# Minibinder variants against ribosomal silencing factor RsfS

Target, ribosomal silencing factor RsfS: MPAPSSPRKNQTSFDPEMLLKLVTDSLDDDQALEIATIPLAGKSSIADYMVIASGRSSRQVTAMAQKLADRIKAATGYVSKIEGLPAADWVLLDAGDIIIHLFRPEVRSFYNLERMWGFGDESDQPVSQSVLS

Starting binder: SERARRRREFLEEFLEIMRDFKEGFEELRAENERLKKEMGEEAALAIIERKMEKLRDKVQERIQKVFEKRIRQ

Structure prediction before any mutation:
């Protein structure tokens, strides 16, 4: 008889495309703004995707990050690492195959990470008093 | 594992950049408030705009270097 069970794996991981859907659904459920997905194939080997989204306040950014980490753990068992708390102007969540950045909107426009990787609008936002406030 | 260590080191470098940015950003916010009181909002922004652009360029350059190191290793 052939091998009795499914293929052996050293560590089971969630399919990156299903993980991406889980991430974007979680952010959308929490009313994140302008969710952008950047494939990293050909650009970096640290993850399969980078996801960038905004929250209306540092409190919402914090809540979205924590809920996302909880949902990923519940679905996949992976314990995400969160950096940038408690300030939450810019939060990085490491979900293994996906790296998520959560920003307040004015901080996101200032960094313009999408442009660095050749995705999205190539123009930087001009500095304004709203960025400074 | 070695891969986990490399990813952790990447994230620590990225976090250091985030902290340096926060400090620089806070300094420029404080300077902008002072200049607004001294010369008005439009004049203050003209001075601060160039400093903010330099901060942004430096942060973006540092972030790019962190990613480039990971591609080579």
């Amino acid at each position: 008889m052939p091998a009795p069970s499914s293929p052996r794996k050293n560590q089971t991981s969630f399919d990156p495309e299903m993980l991406l859907k889980l991430v974007t659904d979680s952010l959308d459920d929490d009313q994140a703004l302008e969710i952008a997905t950047i494939p990293l194939a050909g650009k970096s080997s640290i993850a399969d995707y980078m996801v960038i989204a905004s929250g209306r306040s540092s409190r919402q950014v914090t809540a979205m990050a924590q809920k996302l980490a909880d949902r990923i753990k519940a679905a996949t068992g992976y314990v995400s690492k969160i950096e940038g708390l408690p300030a939450a102007d810019w939060v990085l969540l490491d979900a293994g195959d996906i790296i998520i950045h959560l920003f307040r909107p004015e901080v996101r426009s200032f960094y313009n990470l999408e442009r660095m990787w050749g995705f999205g609008d190539e123009s930087d936002q001009p500095v304004s008093q709203s960025v400074l406030s | 594992s070695e891969r986990a260590r490399r990813r952790r080191e990447f994230l620590e470098e990225f976090l250091e950049i985030m902290r340096d940015f926060k400090e620089g950003f806070e300094e420029l916010r404080a300077e902008n408030e002072r200049l607004k009181k001294e010369m008005g909002e439009e004049a203050a922004l003209a001075i601060i705009e160039r400093k903010m652009e330099k901060l942004r360029d430096k942060v973006q350059e540092r972030i790019q270097k962190v990613f480039e190191k990971r591609i080579r290793q």

All structures and binding outcomes described here are computed predictions, not measurements.

## 1. F25->L

Binder F25, on helix 1, rests against target V131. With F25->L on the binder, predicted binding is about flat against the starting sequence, which remains the working design. Leucine only grazes target D89 and V131, so the aromatic ring seems to contribute little.

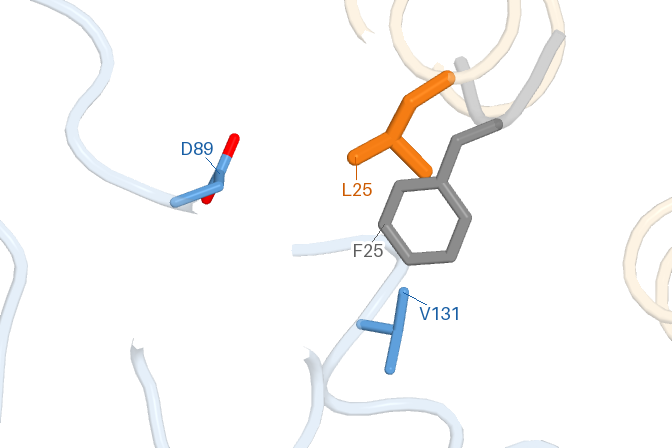
F25->L beside target D89 and V131, with the old side chain gray, the new one orange and target residues blue. These views use one predicted model apiece and draw its polar contacts as dashes; the description keeps to bonds found in a majority of the models.

## 2. R29->L

Binder R29 lies against target L132 and hydrogen-bonds to the backbone of L132 and S133, though it sits near the like-charged target R104. In the R29->L variant, predicted recognition of the target is probably poorer, and the mutation is dropped. The complex cannot be placed reliably, but leucine's inability to form side-chain hydrogen bonds is a possible cause.

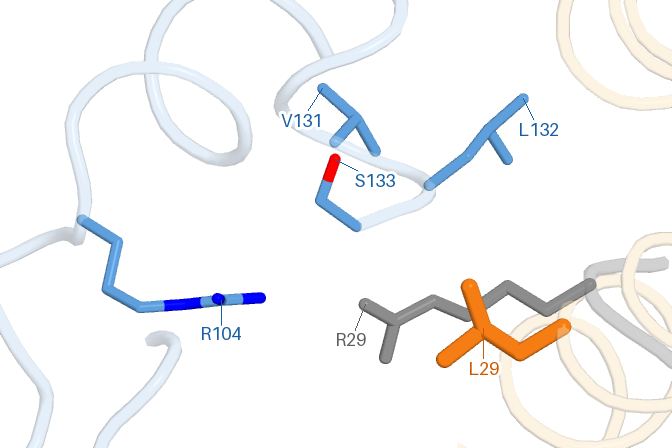
R29->L with target R104, V131, L132 and S133.

## 3. M18->G/R29->K

Consider M18->G/R29->K, where binder M18 touches target W90 and binder R29 holds target L132 and S133. Relative to the working design, predicted affinity is lowered, and the pair is set aside. No dependable pose emerges, so contacts cannot explain the loss or assign it to either mutation.

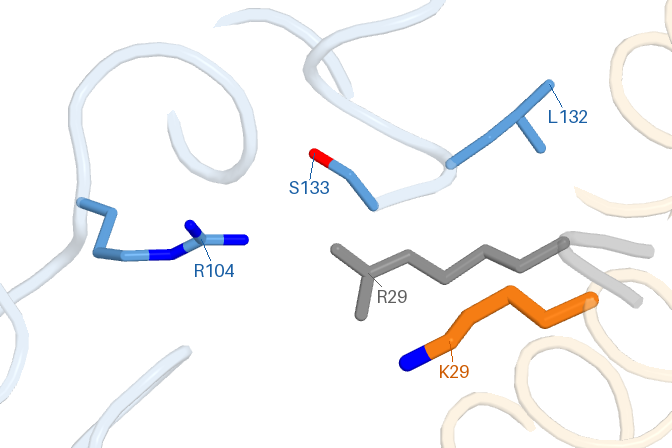
R29->K with target R104, L132 and S133.

## 4. R56->D

Binder R56, on helix 2, contacts target F110 and D124 and hydrogen-bonds to the Q125 backbone. The binder bearing R56->D is predicted to underperform the working design, so R56 stays. The pose is uncertain, but a short acidic side chain would plausibly lose arginine's reach and repel target D124.

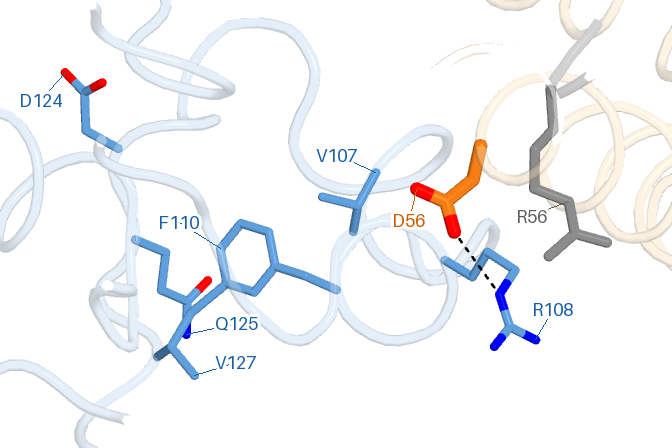
R56->D among target residues including F110, D124 and Q125.

## 5. L11->I/F25->R

Binder L11 sits on the target's strand residues L92 and D94, and binder F25 on target V131. With L11->I/F25->R, binding rises, per the model, and this becomes the working design.

Binder I11 keeps the same partners, while R25 forms a salt bridge with target D89 and a hydrogen bond to the V131 backbone. These polar contacts are a plausible source of the gain, though neither mutation is tested alone.

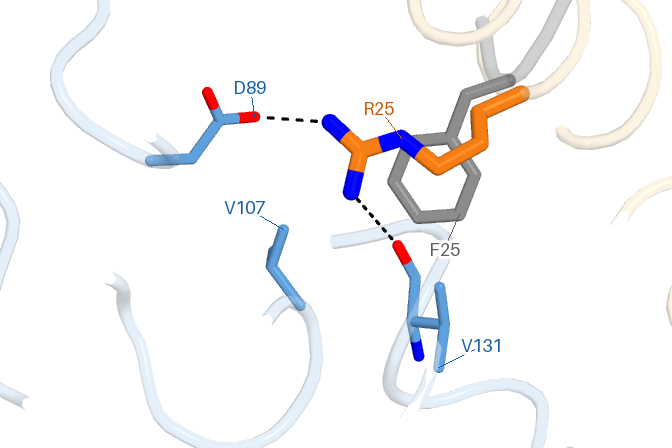
F25->R with target D89, V107 and V131.

## 6. E49->L

Binder E49, on helix 2, has no steady target contact in the working design. As for E49->L, predicted binding improves, and the mutation is kept. Leucine only brushes target V127, S128 and Q129, while binder I48 regains contact with target L132. The benefit may come from removing a negative charge near the target's tail, which carries the acidic D124.

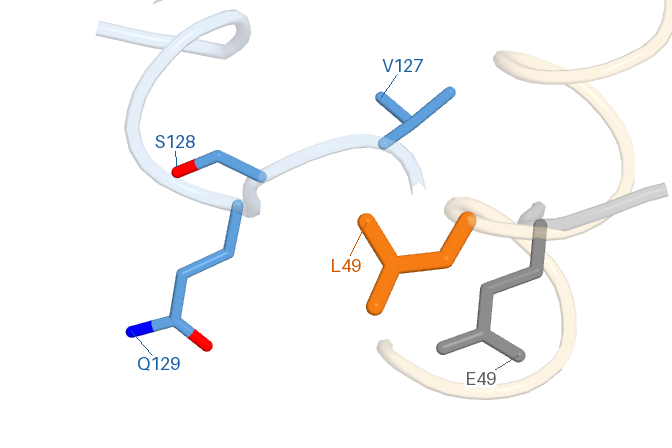
E49->L with target V127, S128 and Q129.

## 7. N32->Y/E53->N

Binder N32 scarcely reaches target L132, and binder E53 leans on target V127. With N32->Y/E53->N on the binder, predicted binding is down, and the working design stands.

Binder Y32 settles against target L132, and binder N53 adds a hydrogen bond to the target's V127 backbone. However, binder F21 and M52 both lose target V131, and M52 also loses target L132. These losses may outweigh the local gains in this background.

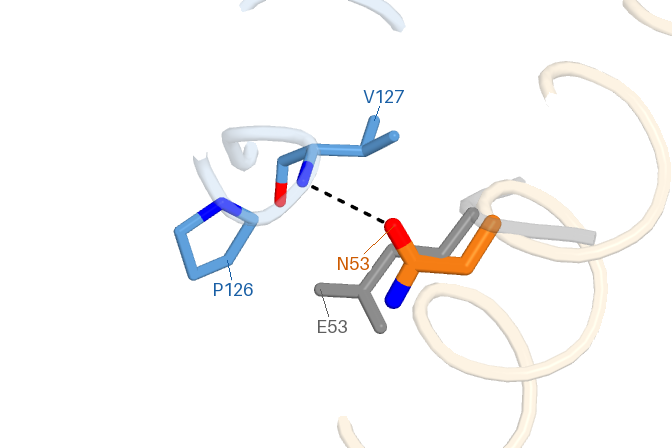
E53->N with target P126 and V127.

## 8. M18->G

Binder M18 lies against the ring of target W90. In the M18->G variant, predicted recognition is essentially intact, and the working design keeps methionine. Glycine makes only glancing contact with target W90 and Y111, but binder F14 picks up target H101 and binder F21 picks up target V107. Neighbors may thus compensate for the missing side chain.

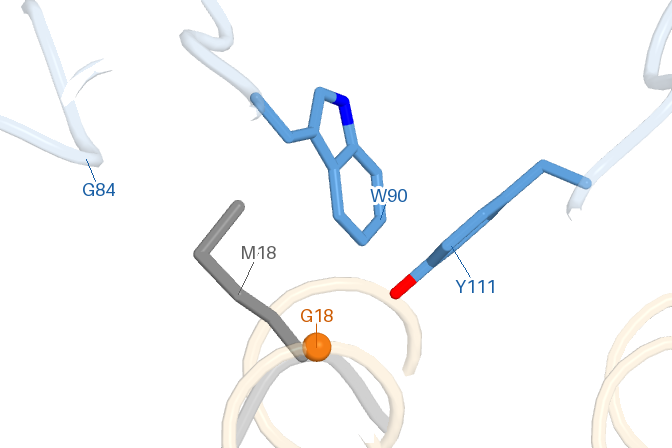
M18->G with target G84, W90 and Y111.

## 9. F21->G/E53->N

Consider F21->G/E53->N, where binder F21 contacts target F110, Y111 and V131, and binder E53 contacts target V127. Relative to the working design, predicted affinity is raised, and both mutations are carried forward.

Binder G21 hardly meets target Y111, but binder R25 now lies on target F110 and hydrogen-bonds to Y111. Binder N53 again bonds to the target's V127 backbone. Removing the ring may make room for the arginine, although the two mutations' contributions are not separated.

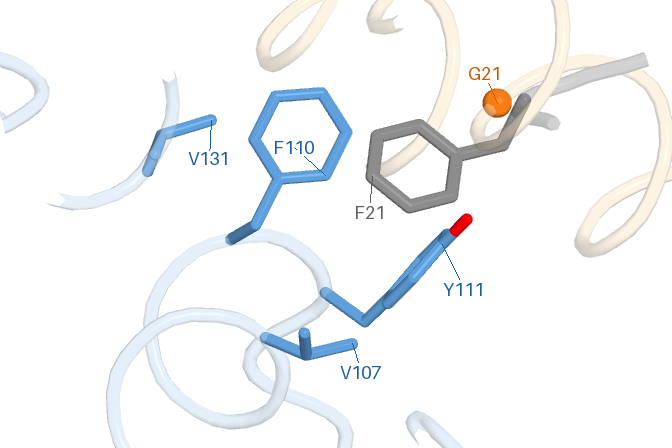
F21->G with target V107, F110, Y111 and V131.

## 10. L15->A/R29->K/N32->Y

Binder L15 touches target E83 and W90. Binder R29 bonds to the target's V131 backbone and rests on L132, which binder N32 only skims. The binder bearing L15->A/R29->K/N32->Y is predicted to outperform the working design and replaces it.

Binder A15 largely withdraws, while K29 and Y32 both press on target L132 and the lysine bonds to the target's S133 backbone. A better hold on the tail may explain the gain. R29->K and N32->Y each appear in an earlier, poorer design, so their effect may depend on context, or L15->A may be responsible.

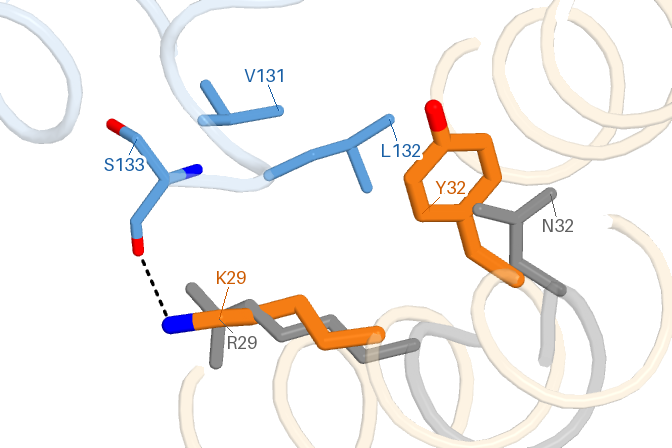
R29->K/N32->Y with target V131, L132 and S133.

## 11. R3->Y/R56->M/D57->R

Binder R3 forms salt bridges with target D48 and D97 and contacts the S45 to A47 loop. Binder R56 touches target F110 and V127 and bonds to the Q125 backbone, while binder D57 sits near the like-charged target D124. With R3->Y/R56->M/D57->R, binding drops, per the model, and none of the three is kept.

Binder Y3 retains only the bond to the target's S45 backbone. Binder M56 preserves the packing but loses the hydrogen bond, and R57 hardly reaches target D124. Losing the original arginines' polar contacts probably costs more than relieving the repulsion returns.

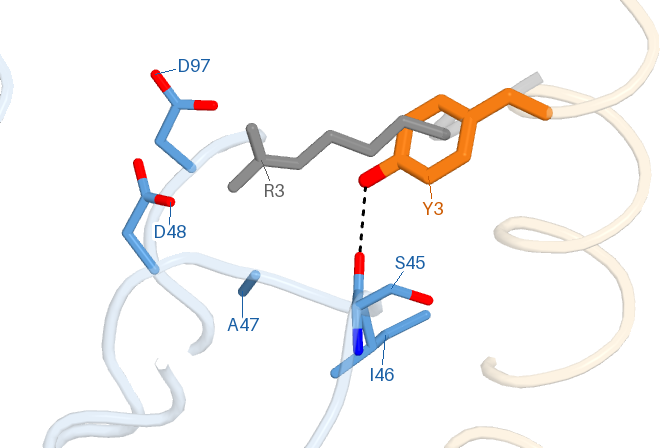
R3->Y with target S45, I46, A47, D48 and D97.

## 12. R72->F

Binder R72, in the loop after helix 2, has no stable partner on the target. In the case of R72->F, predicted binding improves, and the mutation joins the working design. The ring lies against target M116 and W117, while binder F67 gains target M50 and binder I71 gains target I46. A nonpolar side chain likely suits this hydrophobic patch better than a charged one.

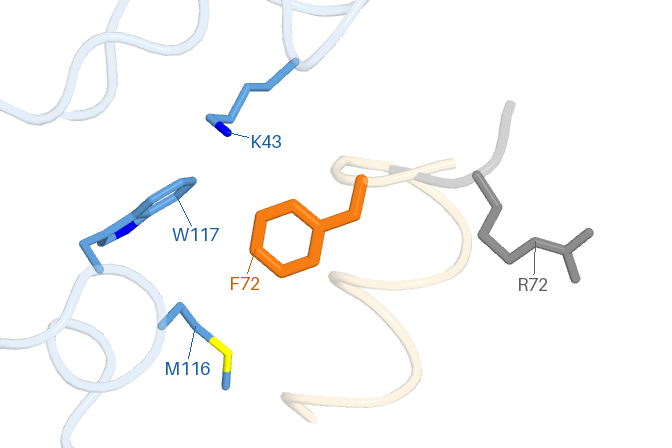
R72->F with target K43, M116 and W117, the old binder overlaid on the new pose.

## 13. R70->Y

Binder R70 makes only faint contact with target S44 and I46. With R70->Y on the binder, predicted binding is slightly up on the working design, and the mutation is kept. Tyrosine is similarly peripheral, skimming target S44, S45 and I46, so the contacts do not explain the small gain.

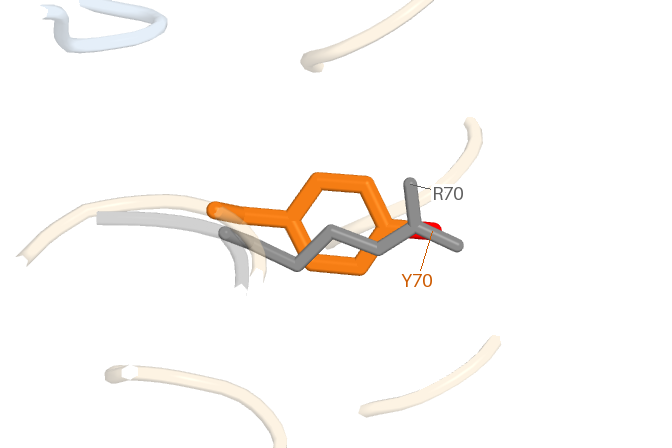
R70->Y, with no target residue close enough to be drawn.

## 14. F14->L/L49->K

Binder F14 nestles among target W90, L92, H101 and L113, and binder L49 touches target Q129. In the F14->L/L49->K variant, predicted recognition is about the same, and neither mutation is adopted.

Binder L14 only brushes target W90, L92 and H101, as does binder K49 with target V127 and Q129. Tolerance of lysine fits the idea that position 49 mainly benefits from losing its acid. The contacts do not show why giving up the ring carries no net cost.

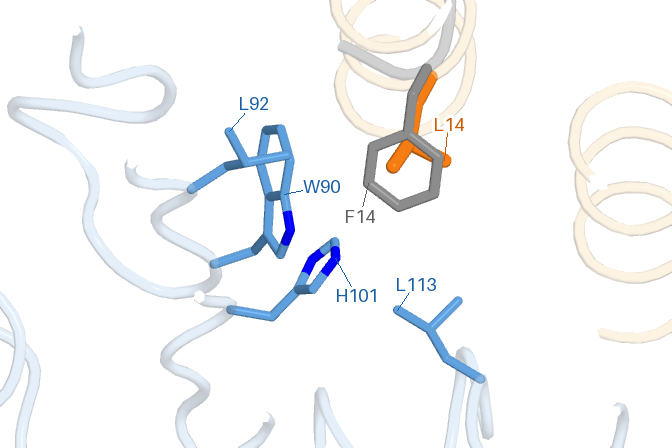
F14->L with target W90, L92, H101 and L113.

## 15. M18->V

Consider M18->V, where binder M18 now contacts target W90, F103 and Y111 and hydrogen-bonds to Y111 through its own backbone. Predicted affinity is neither clearly raised nor lowered, so the working design stands. Valine loses target F103 but keeps the other contacts. As with glycine earlier, side-chain size seems to matter little here.

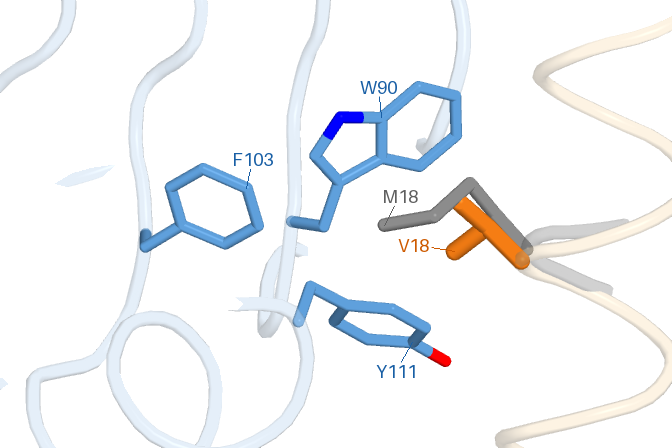
M18->V with target W90, F103 and Y111.

## 16. F72->M

Binder F72 covers target M116 and W117. The binder bearing F72->M is predicted to perform much like the working design, which retains phenylalanine. Methionine still rests on target W117, suggesting that hydrophobic character matters more here than an aromatic ring.

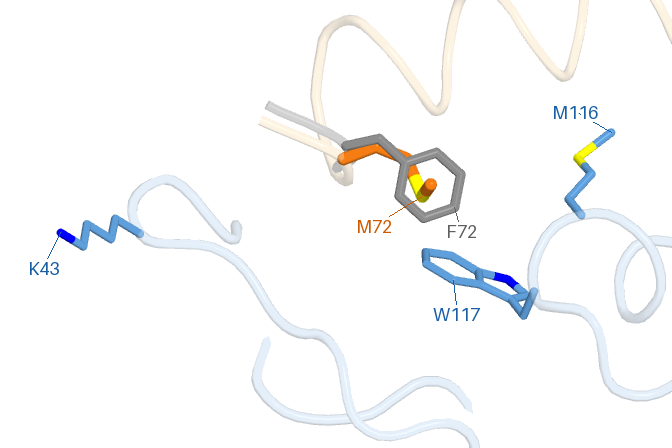
F72->M with target K43, M116 and W117.

## 17. Y32->L/L35->K

Binder Y32 lies against target L132, while binder L35 makes no lasting target contact. With Y32->L/L35->K, binding holds about steady, per the model, and the working design is unchanged. Binder L32 still meets target L132, and binder K35 stays out of the interface. Leucine appears sufficient for this nonpolar contact.

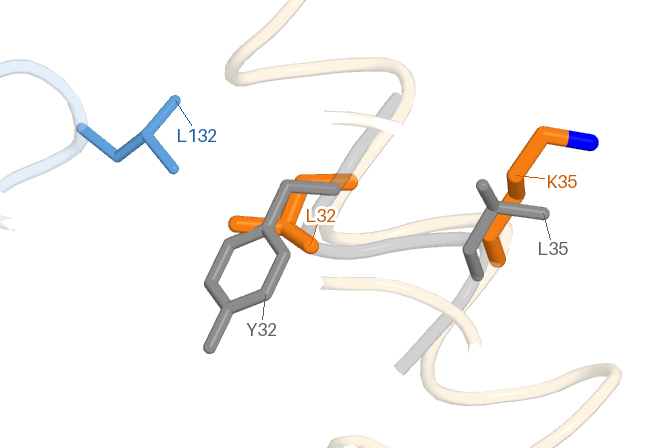
Y32->L/L35->K with target L132.

## Overall best design

Design 13 is the best overall and is predicted to bind far better than the start. It carries L11->I/L15->A/F21->G/F25->R/R29->K/N32->Y/E49->L/E53->N/R70->Y/R72->F.

Final sequence: SERARRRREFIEEFAEIMRDGKEGREELKAEYERLKKEMGEEAALAIILRKMNKLRDKVQERIQKVFEKYIFQ

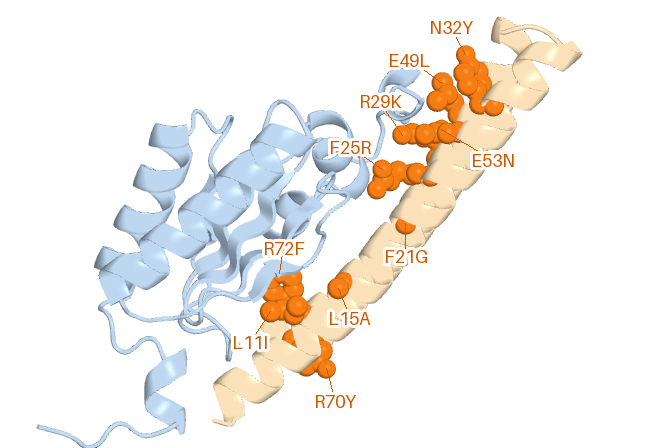
The whole final complex, with the target pale blue, the binder pale orange and side chains that differ from the start as orange spheres.

## What RsfS wants from a binder

The predictions favor a nonpolar interface anchored by arginines. Binder R3 pairs with target D48 and D97, binder R7 with target D94, and binder R25 with target D89, while binder R56 bonds to the target's Q125 backbone. A small residue at binder position 21 may help R25 reach target F110 and Y111.

Binder F10, I11, F14 and M18 cover the target's strands around W90, L92 and I99, with smaller side chains tolerated at 14 and 18. Binder V59, I63, F67 and F72 cover target Y111, M116 and W117, and position 72 does about as well with methionine. Several of these positions, including 7, 10, 59, 63 and 67, are never varied, so their roles rest on modelled contacts alone.

Along the target's tail, the favored binder has asparagine at 53 for the target's V127 backbone, plus a long basic residue at 29 and tyrosine or leucine at 32 for target L132. The predictions argue against acidic residues at binder positions 49 and 56, against replacing R3 and R56 together, and probably against leucine at 29.